Fitting a nanobody to a polymerase beta nucleotidyltransferase domain

When hydrophobic and charged side chains share one helix, a binder has to cover the former without stripping the latter of water and leaving them unpaired. That is the problem posed by this site on a polymerase beta nucleotidyltransferase domain-containing protein from Cyanophyceae. All structures here are computer models, and all binding effects are predicted from them rather than measured.

Target sequence: MLTARKNRAEFLLQMKKLQQQGWQAARQAAATLKEEFGANRVVLFGSMLDHQHMTWHSDIDLAVWGIETNHYLRAGAVAERGHHFSIDLIDAESSPPHIQAAIQQGIEL

Starting nanobody: QLQLVESGGGLVQAGGSMRLSCAASRNISKFYIGWHRQAPGKQRELVAKINQEYSRYADSVKGRFTISRDNTKNTVYLQMNSLKVEDTAVYYCAAVHYDDLDEYWGQGTQVTVSS

Predicted starting complex, target first:
């Protein structure tokens, strides 16, 4: 049996690797959203910013500007192509205050 | 080419539970599927979605609603617990085919939560 300290260190290493994969997927999704759906700004926020807050089931939270309302369903589907992460695609301008605060702490893609 | 039929809506008292079903006319394994809702005077919002590996929820329903699917019945479910008056809306099932991006909507089912 591994010690608790060794088990935590190995878990955090795995979460850091998962974070790197998630950031790659997020950048690919952002590029597609800008090119095909008219997004002019995309921000990654939420638990993916810090691997210490992640789990094996962590999703990718993306805030977007400039996507037409009637395109959001298709934009969400395209954002999830080609990888195993769930993407939570959020209209930044209509988001509630606690989400807007989280977006301000995010990373622009 | 894909038909979606919602059922299970109706009147329920606050604190109660209700289960919505979305029956699809064919296999749903290649579809991005979600439940949306629209309250009077408000924009339609995503409530829950399910992909091949994960489910996700709007913050306003986390811990109270559960989306699931049964691929053998081509059906997606929304289990709604601890219902609030603010959950009153028409609930729509929607799907997008991952490959061709064709988009499909059901006609909606009314959920009314009374105090």
């Amino acid at each position: 049996m591994l010690t608790a300290r060794k088990n935590r260190a190995e878990f955090l290493l795995q979460m850091k690797k998962l974070q790197q994969q998630g950031w790659q997927a997020a950048r690919q999704a952002a590029a597609t959203l800008k090119e095909e759906f008219g997004a002019n700004r995309v921000v990654l926020f939420g638990s993916m910013l810090d691997h210490q807050h992640m789990t094996w089931h962590s999703d990718i939270d993306l805030a977007v500007w400039g996507i037409e309302t009637n395109h959001y369903l298709r934009a969400g589907a395209v954002a999830e192509r080609g990888h195993h992460f769930s993407i939570d695609l959020i209209d930044a301008e209509s988001s509630p205050p606690h989400i807007q605060a989280a977006i301000q702490q995010g990373i622009e893609l | 080419q894909l038909q979606l039929v919602e059922s299970g809506g109706g009147l329920v008292q606050a604190g109660g539970s209700m289960r919505l079903s979305c029956a699809a006319s064919r296999n749903i394994s290649k579809f991005y599927i979600g439940w949306h809702r629209q309250a009077p005077g408000k924009q339609r919002e995503l409530v829950a979605k399910i992909n091949q590996e994960y489910s996700r929820y709007a913050d306003s329903v986390k811990g109270r609603f559960t989306i699931s699917r049964d691929n053998t019945k081509n059906t997606v479910y929304l289990q709604m617990n601890s219902l609030k008056v603010e959950d009153t809306a028409v609930y729509y099932c929607a799907a997008v085919h991952y490959d061709d991006l064709d988009e499909y909507w059901g006609q909606g089912t009314q959920v009314t939560v009374s105090s």

Residues are numbered sequentially along each chain, without an antibody numbering scheme. In the starting model, the nanobody's three binding loops, CDR1 to CDR3, meet a target helix bearing Leu73, Arg74, Ala77, Val78 and Glu80. Each variant makes one replacement in the nanobody and is compared with the best design so far.

The first variant is p.Tyr32Leu in CDR1, where tyrosine lies against target Leu73, Gly76, Ala77 and Glu80. Predicted binding is essentially unchanged, so the starting design stays. Leucine covers only Leu73 and Ala77 of that patch. Among other shifts, binder His36 reaches target Leu73 while binder Glu103 and Trp105 leave it, so gains and losses may cancel.

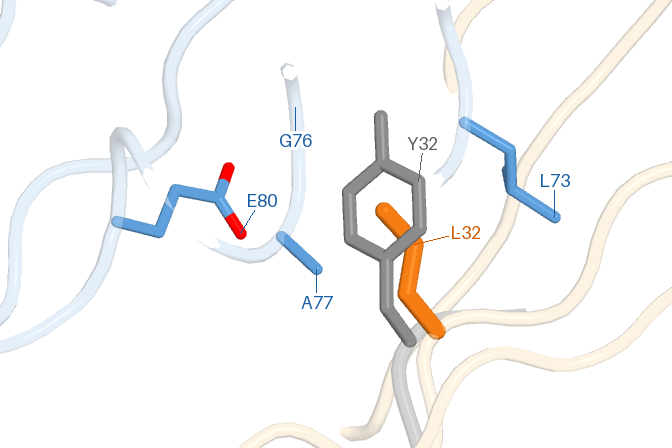
The p.Tyr32Leu replacement, with the old side chain in gray, the new one in orange, and target Leu73, Gly76, Ala77 and Glu80 in blue. The close-ups each come from a single predicted structure, whose polar contacts are dashed; some don't hold up in repeat predictions, and the text doesn't count them.

In CDR2, p.Arg56Glu replaces an arginine that forms a salt bridge with Asp59 in a target loop. The variant is predicted to bind much more weakly and is dropped. It cannot be placed reliably on the target, but a likely explanation is that two negative charges now repel where opposite charges attracted.

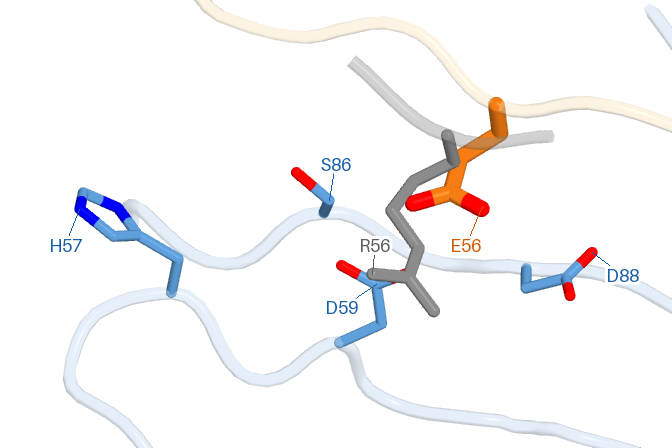
The p.Arg56Glu replacement with target His57, Asp59, Ser86 and Asp88.

With p.Tyr98Arg, the change is to a CDR3 tyrosine that touches target Ala77, hydrogen-bonds to Glu80 and bonds through its own backbone to Arg81. The calculation strongly disfavors it, and tyrosine stays. No dependable binding geometry emerges. Although arginine could in principle pair with the target glutamate, its flexible chain may substitute poorly for a ring, especially near the target's own arginines.

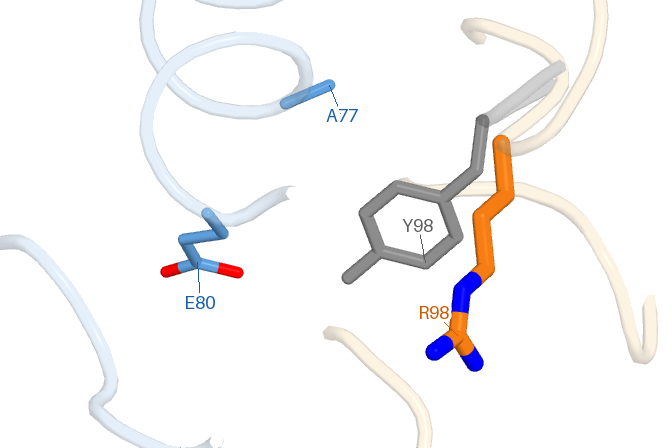
The p.Tyr98Arg replacement with target Ala77 and Glu80.

At the same position, p.Tyr98Phe keeps the ring that meets target Ala77 and removes the hydroxyl available to target Glu80. This is expected to reduce affinity, though less severely than arginine, and is not kept. The new contacts are uncertain. Together, the two variants suggest that both ring and hydroxyl contribute.

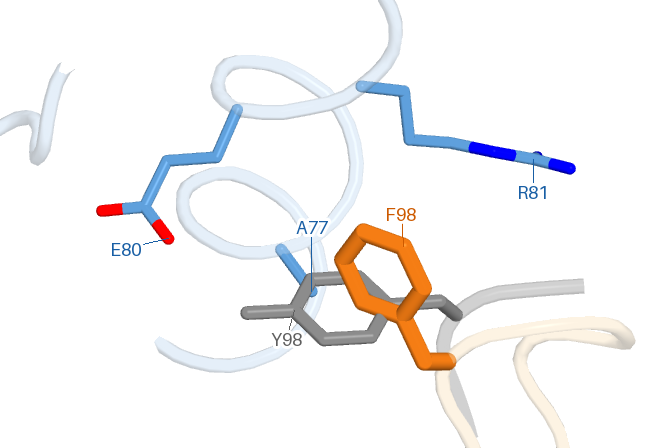
The p.Tyr98Phe replacement with target Ala77, Glu80 and Arg81.

The replacement p.Glu53Asp shortens a CDR2 side chain that only grazes target His84. The calculation shows no real preference, so glutamate remains. Aspartate has no persistent target contact, and trimming a peripheral residue while preserving its charge probably disturbs little.

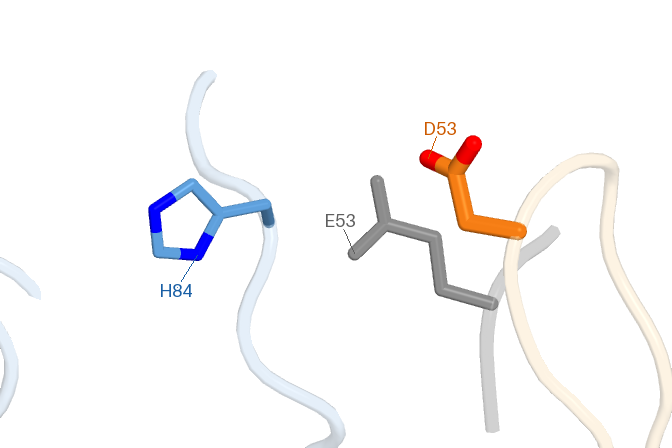
The p.Glu53Asp replacement with target His84.

Nearby, p.Asn51Thr exchanges a CDR2 asparagine that hydrogen-bonds to target Glu80. The modelled interaction gets much weaker, and the variant is set aside. Its placement is unresolved. Threonine is also polar, but it is shorter and branches next to the backbone, so it may fail to reach the glutamate or may distort the loop.

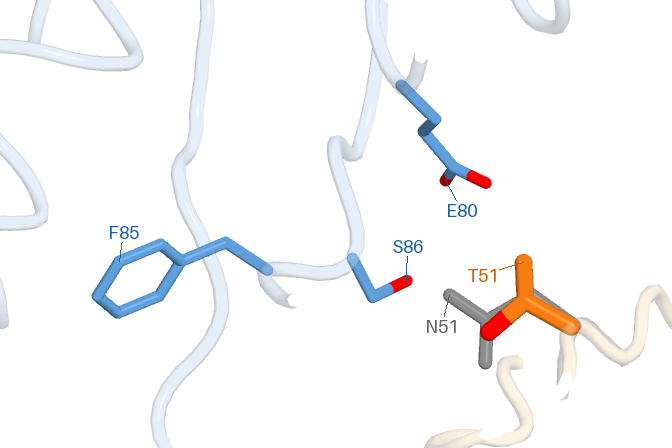
The p.Asn51Thr replacement with target Glu80, Phe85 and Ser86.

In CDR3, p.Val96Tyr puts a ring where valine sits among target Leu73, Arg74 and Ala77. This is expected to be a far weaker binder, so valine is retained. The model offers no trustworthy contacts, but the space against the helix is plausibly too small for tyrosine.

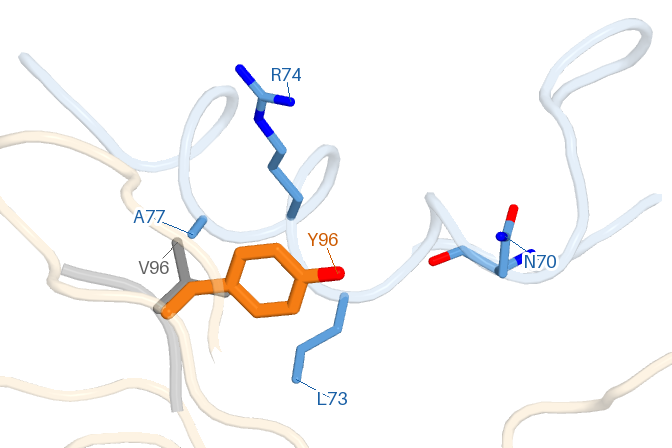
The p.Val96Tyr replacement with target Asn70, Leu73, Arg74 and Ala77.

Further along CDR3, p.Leu101Tyr puts a ring where leucine rests on target Val78 and Arg81. The variant is predicted to bind much more tightly and becomes the best design so far. Tyr101 keeps both contacts, adds target Ala77 and hydrogen-bonds through its backbone to target Arg74. The whole nanobody also shifts: its framework residues Gln43 and Arg44 reach target Thr69, and its Tyr32 trades much of its packing for a hydrogen bond to target Glu80. The broad ring probably covers this part of the helix better, though the repositioning may also contribute.

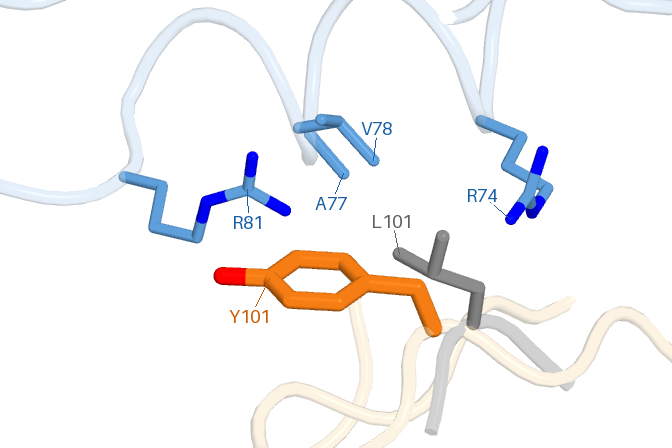
The p.Leu101Tyr replacement with target Arg74, Ala77, Val78 and Arg81.

With Tyr101 carried forward, p.Lys30Asn changes a CDR1 lysine that has no lasting contact with the target. Expected affinity stays about level, and lysine is kept. Asparagine finds no steady partner either, which may explain the indifference. A new contact between binder Arg44 and target Asn70 brings no evident benefit.

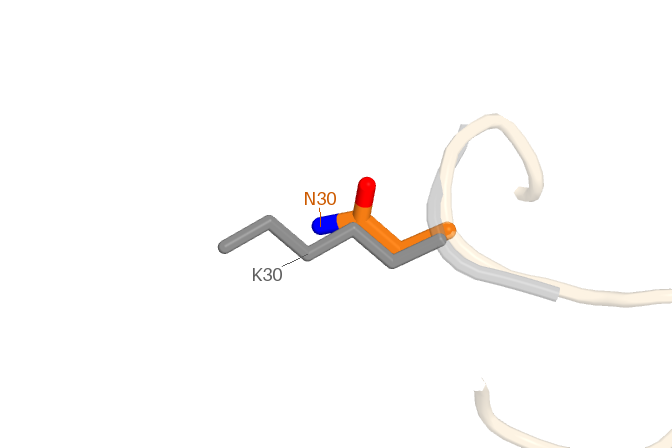
The p.Lys30Asn replacement, with no target residue close enough to be drawn.

Back in CDR2, p.Arg56His replaces the arginine that now leans on target Asp88 as well as pairing with target Asp59. The modelled interaction becomes far weaker, so arginine stays. Histidine still touches Asp88 but loses the salt bridge, and binder Tyr54 loses its hydrogen bond and packing with target Glu80. Histidine is shorter and mostly neutral, so this result and the earlier glutamate both suggest a need for a long, positive side chain.

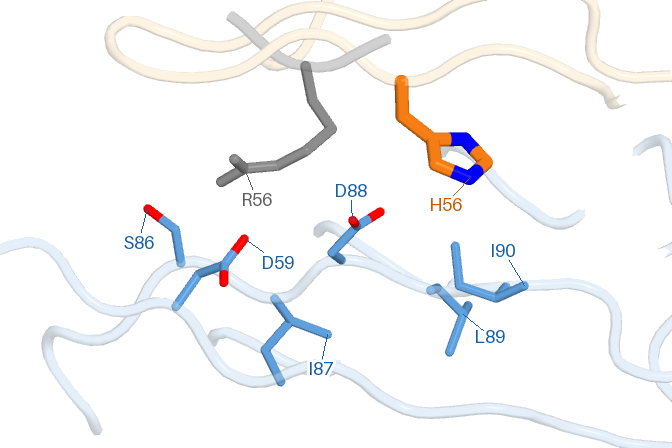
The p.Arg56His replacement with target Asp59, Ser86, Ile87 and Asp88.

The variant p.Tyr32Val revisits the CDR1 tyrosine, which at this stage touches target Ala77 and hydrogen-bonds to Glu80. It is favored by the calculation and becomes the best design so far. Valine settles against target Leu73, while binder Tyr98 picks up contact with target Ala77 and a hydrogen bond to Glu80. Binder Arg56 loses its contact with target Asp88. A compact hydrophobic residue may suit the target leucine while leaving room for Tyr98. Leucine at position 32 made little difference, but it was tried before the nanobody shifted, so the two are not directly comparable.

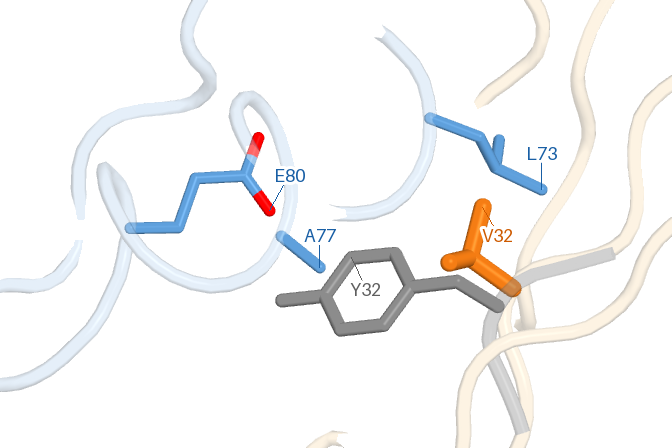
The p.Tyr32Val replacement with target Leu73, Ala77 and Glu80.

On the design carrying Val32 and Tyr101, p.Ala95Val enlarges a CDR3 alanine that just brushes target Leu73. It is expected to reduce affinity sharply and is discarded. Valine makes no more of that contact. Elsewhere, binder Leu46 stops packing against target Tyr72, as does binder Tyr54 against target Glu80, although binder Arg56 regains target Asp88. The added bulk may act indirectly, altering how the nanobody sits.

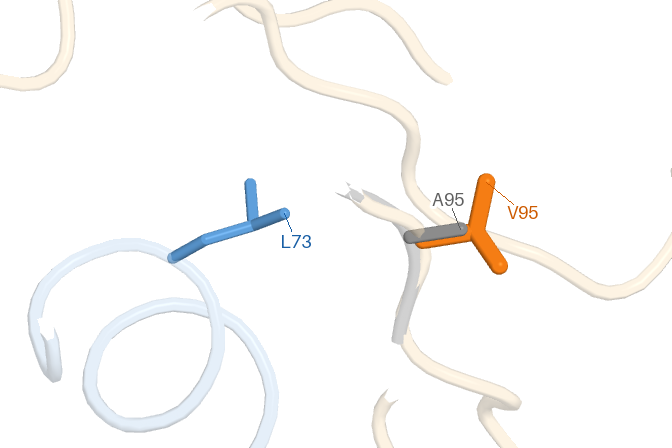
The p.Ala95Val replacement with target Leu73.

Next, p.Glu103Tyr replaces a CDR3 glutamate that lies against target Arg74. Predicted binding is much weaker, and glutamate remains. Yet tyrosine touches target His71, Leu73 and Arg74 and hydrogen-bonds to the backbone of Asn70. These contacts do not explain the result, a reminder that touching more of the target need not help.

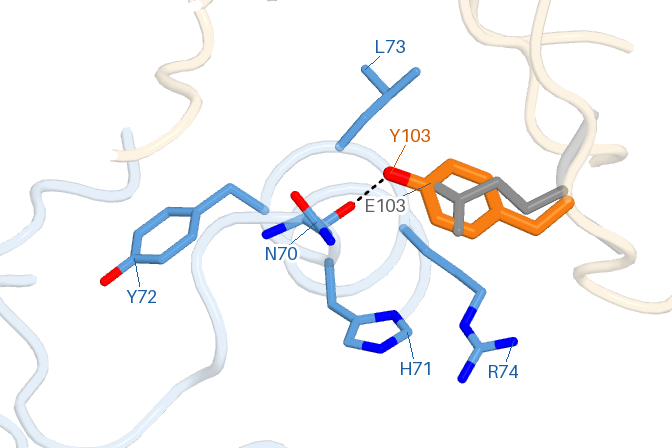
The p.Glu103Tyr replacement with target Asn70, His71, Tyr72, Leu73 and Arg74.

In CDR1, p.Gly34Val adds a side chain where glycine makes only glancing contact with target Leu73. The variant is heavily disfavored by the calculation and goes no further. It has no well-defined position on the target. Glycine may leave room that the target leucine or neighboring binder residues need.

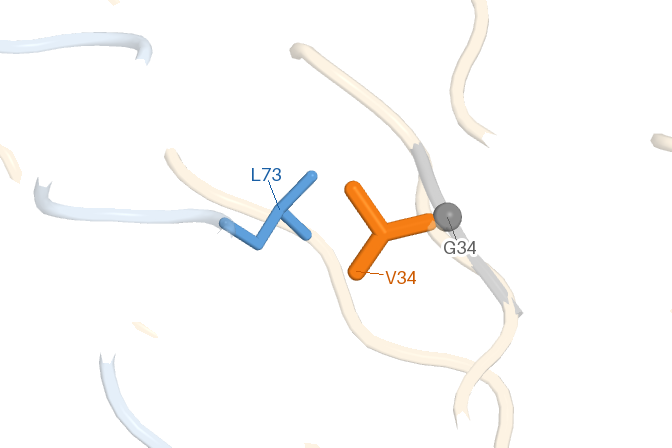
The p.Gly34Val variant laid onto the earlier design's pose, with target Leu73.

The replacement p.Glu103Arg reverses the charge of the binder residue beside target Arg74. This is expected to be a much weaker binder and is not adopted. Its contacts cannot be assigned with confidence, but repulsion between the two arginines is a reasonable guess.

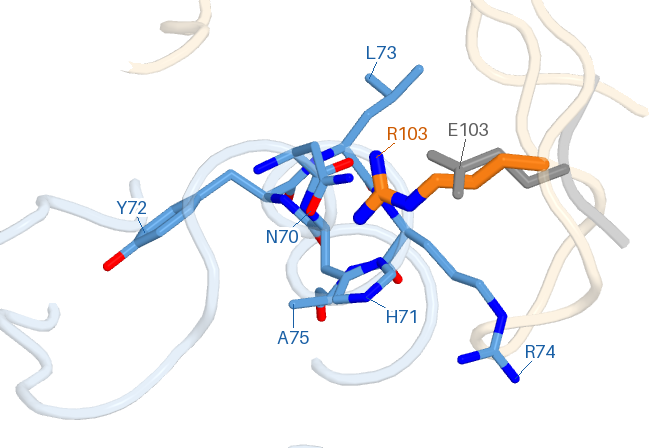
The p.Glu103Arg variant laid onto the earlier design's pose, with target Asn70 through Ala75.

With p.Glu103Gln, the same glutamate against target Arg74 becomes a neutral amide of similar size. The modelled interaction holds about steady, so the best design so far is unchanged. Glutamine keeps that contact and hydrogen-bonds to the backbones of target Asn70 and Arg74, while binder His36 loses touch with target Leu73. Negative charge thus seems dispensable here. Given the tyrosine and arginine results, size and shape may matter more.

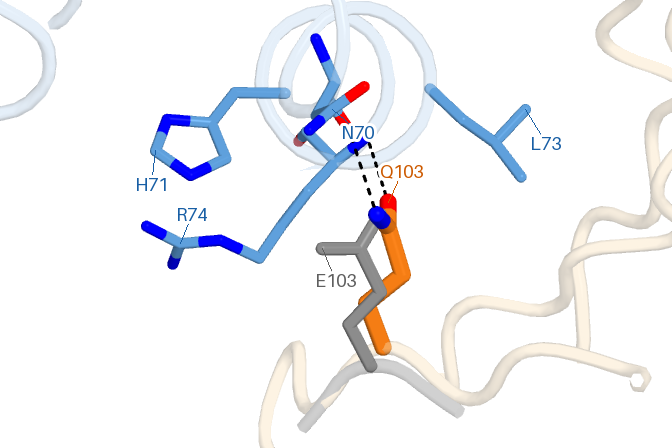
The p.Glu103Gln replacement with target Asn70, His71, Leu73 and Arg74.

In p.Val96Glu, an acid replaces the CDR3 valine that contacts target Leu73, Arg74 and Ala77. The variant is predicted to bind far more weakly and is rejected. No reliable arrangement is found. Despite the nearby target arginine, burying a charge against leucine and alanine is probably costly. Along with the tyrosine result, this points to a small, nonpolar space.

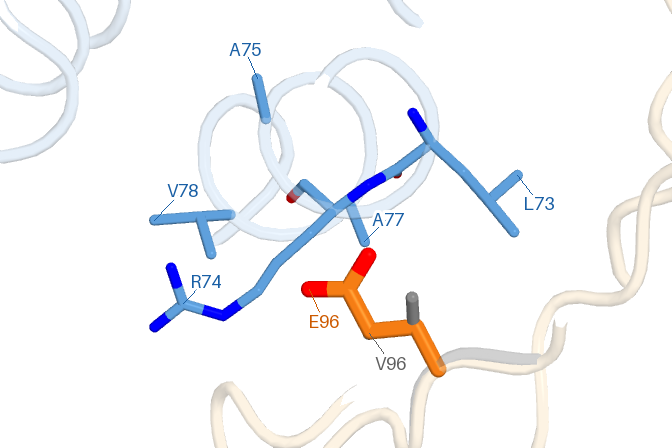
The p.Val96Glu variant laid onto the earlier design's pose, with target Leu73, Arg74, Ala77 and Val78.

The best design overall combines p.Leu101Tyr and p.Tyr32Val. It is predicted to bind much more tightly than the starting nanobody, with moderate confidence in the modelled interface.

Final nanobody: QLQLVESGGGLVQAGGSMRLSCAASRNISKFVIGWHRQAPGKQRELVAKINQEYSRYADSVKGRFTISRDNTKNTVYLQMNSLKVEDTAVYYCAAVHYDDYDEYWGQGTQVTVSS

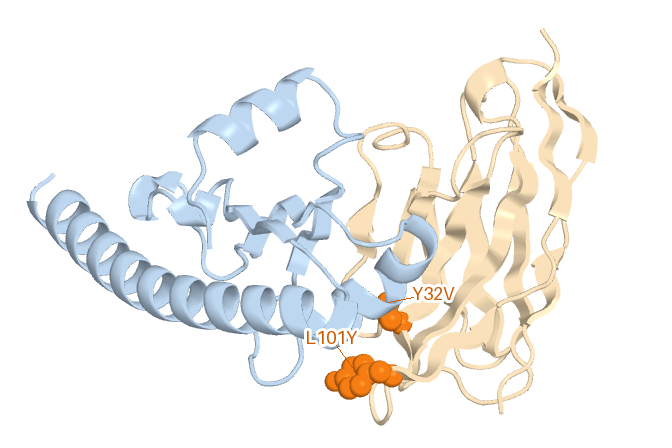
The final complex, with the target in pale blue, the nanobody in pale orange, and its changed side chains, Val32 and Tyr101, as orange spheres.

For this target, the predictions favor compact hydrophobic side chains at binder positions 32 and 96, covering target Leu73 alongside framework His36 and Leu46. They favor tyrosines further along the helix, with binder Tyr101 spread over target Ala77, Val78 and Arg81, and binder Tyr98 joining Tyr54 in hydrogen-bonding to target Glu80. Binder position 56 does best with arginine paired to target Asp59. Asparagine is preferred to threonine at binder position 51, although it has no steady contact in the final model, and position 103 accepts glutamate or glutamine beside target Arg74.

The predictions argue against extra bulk at binder positions 34 and 95, a large ring or an acid at 96, and tyrosine or arginine at 103. They also disfavor giving up the binder's hydroxyl at 98 or its positive charge at 56.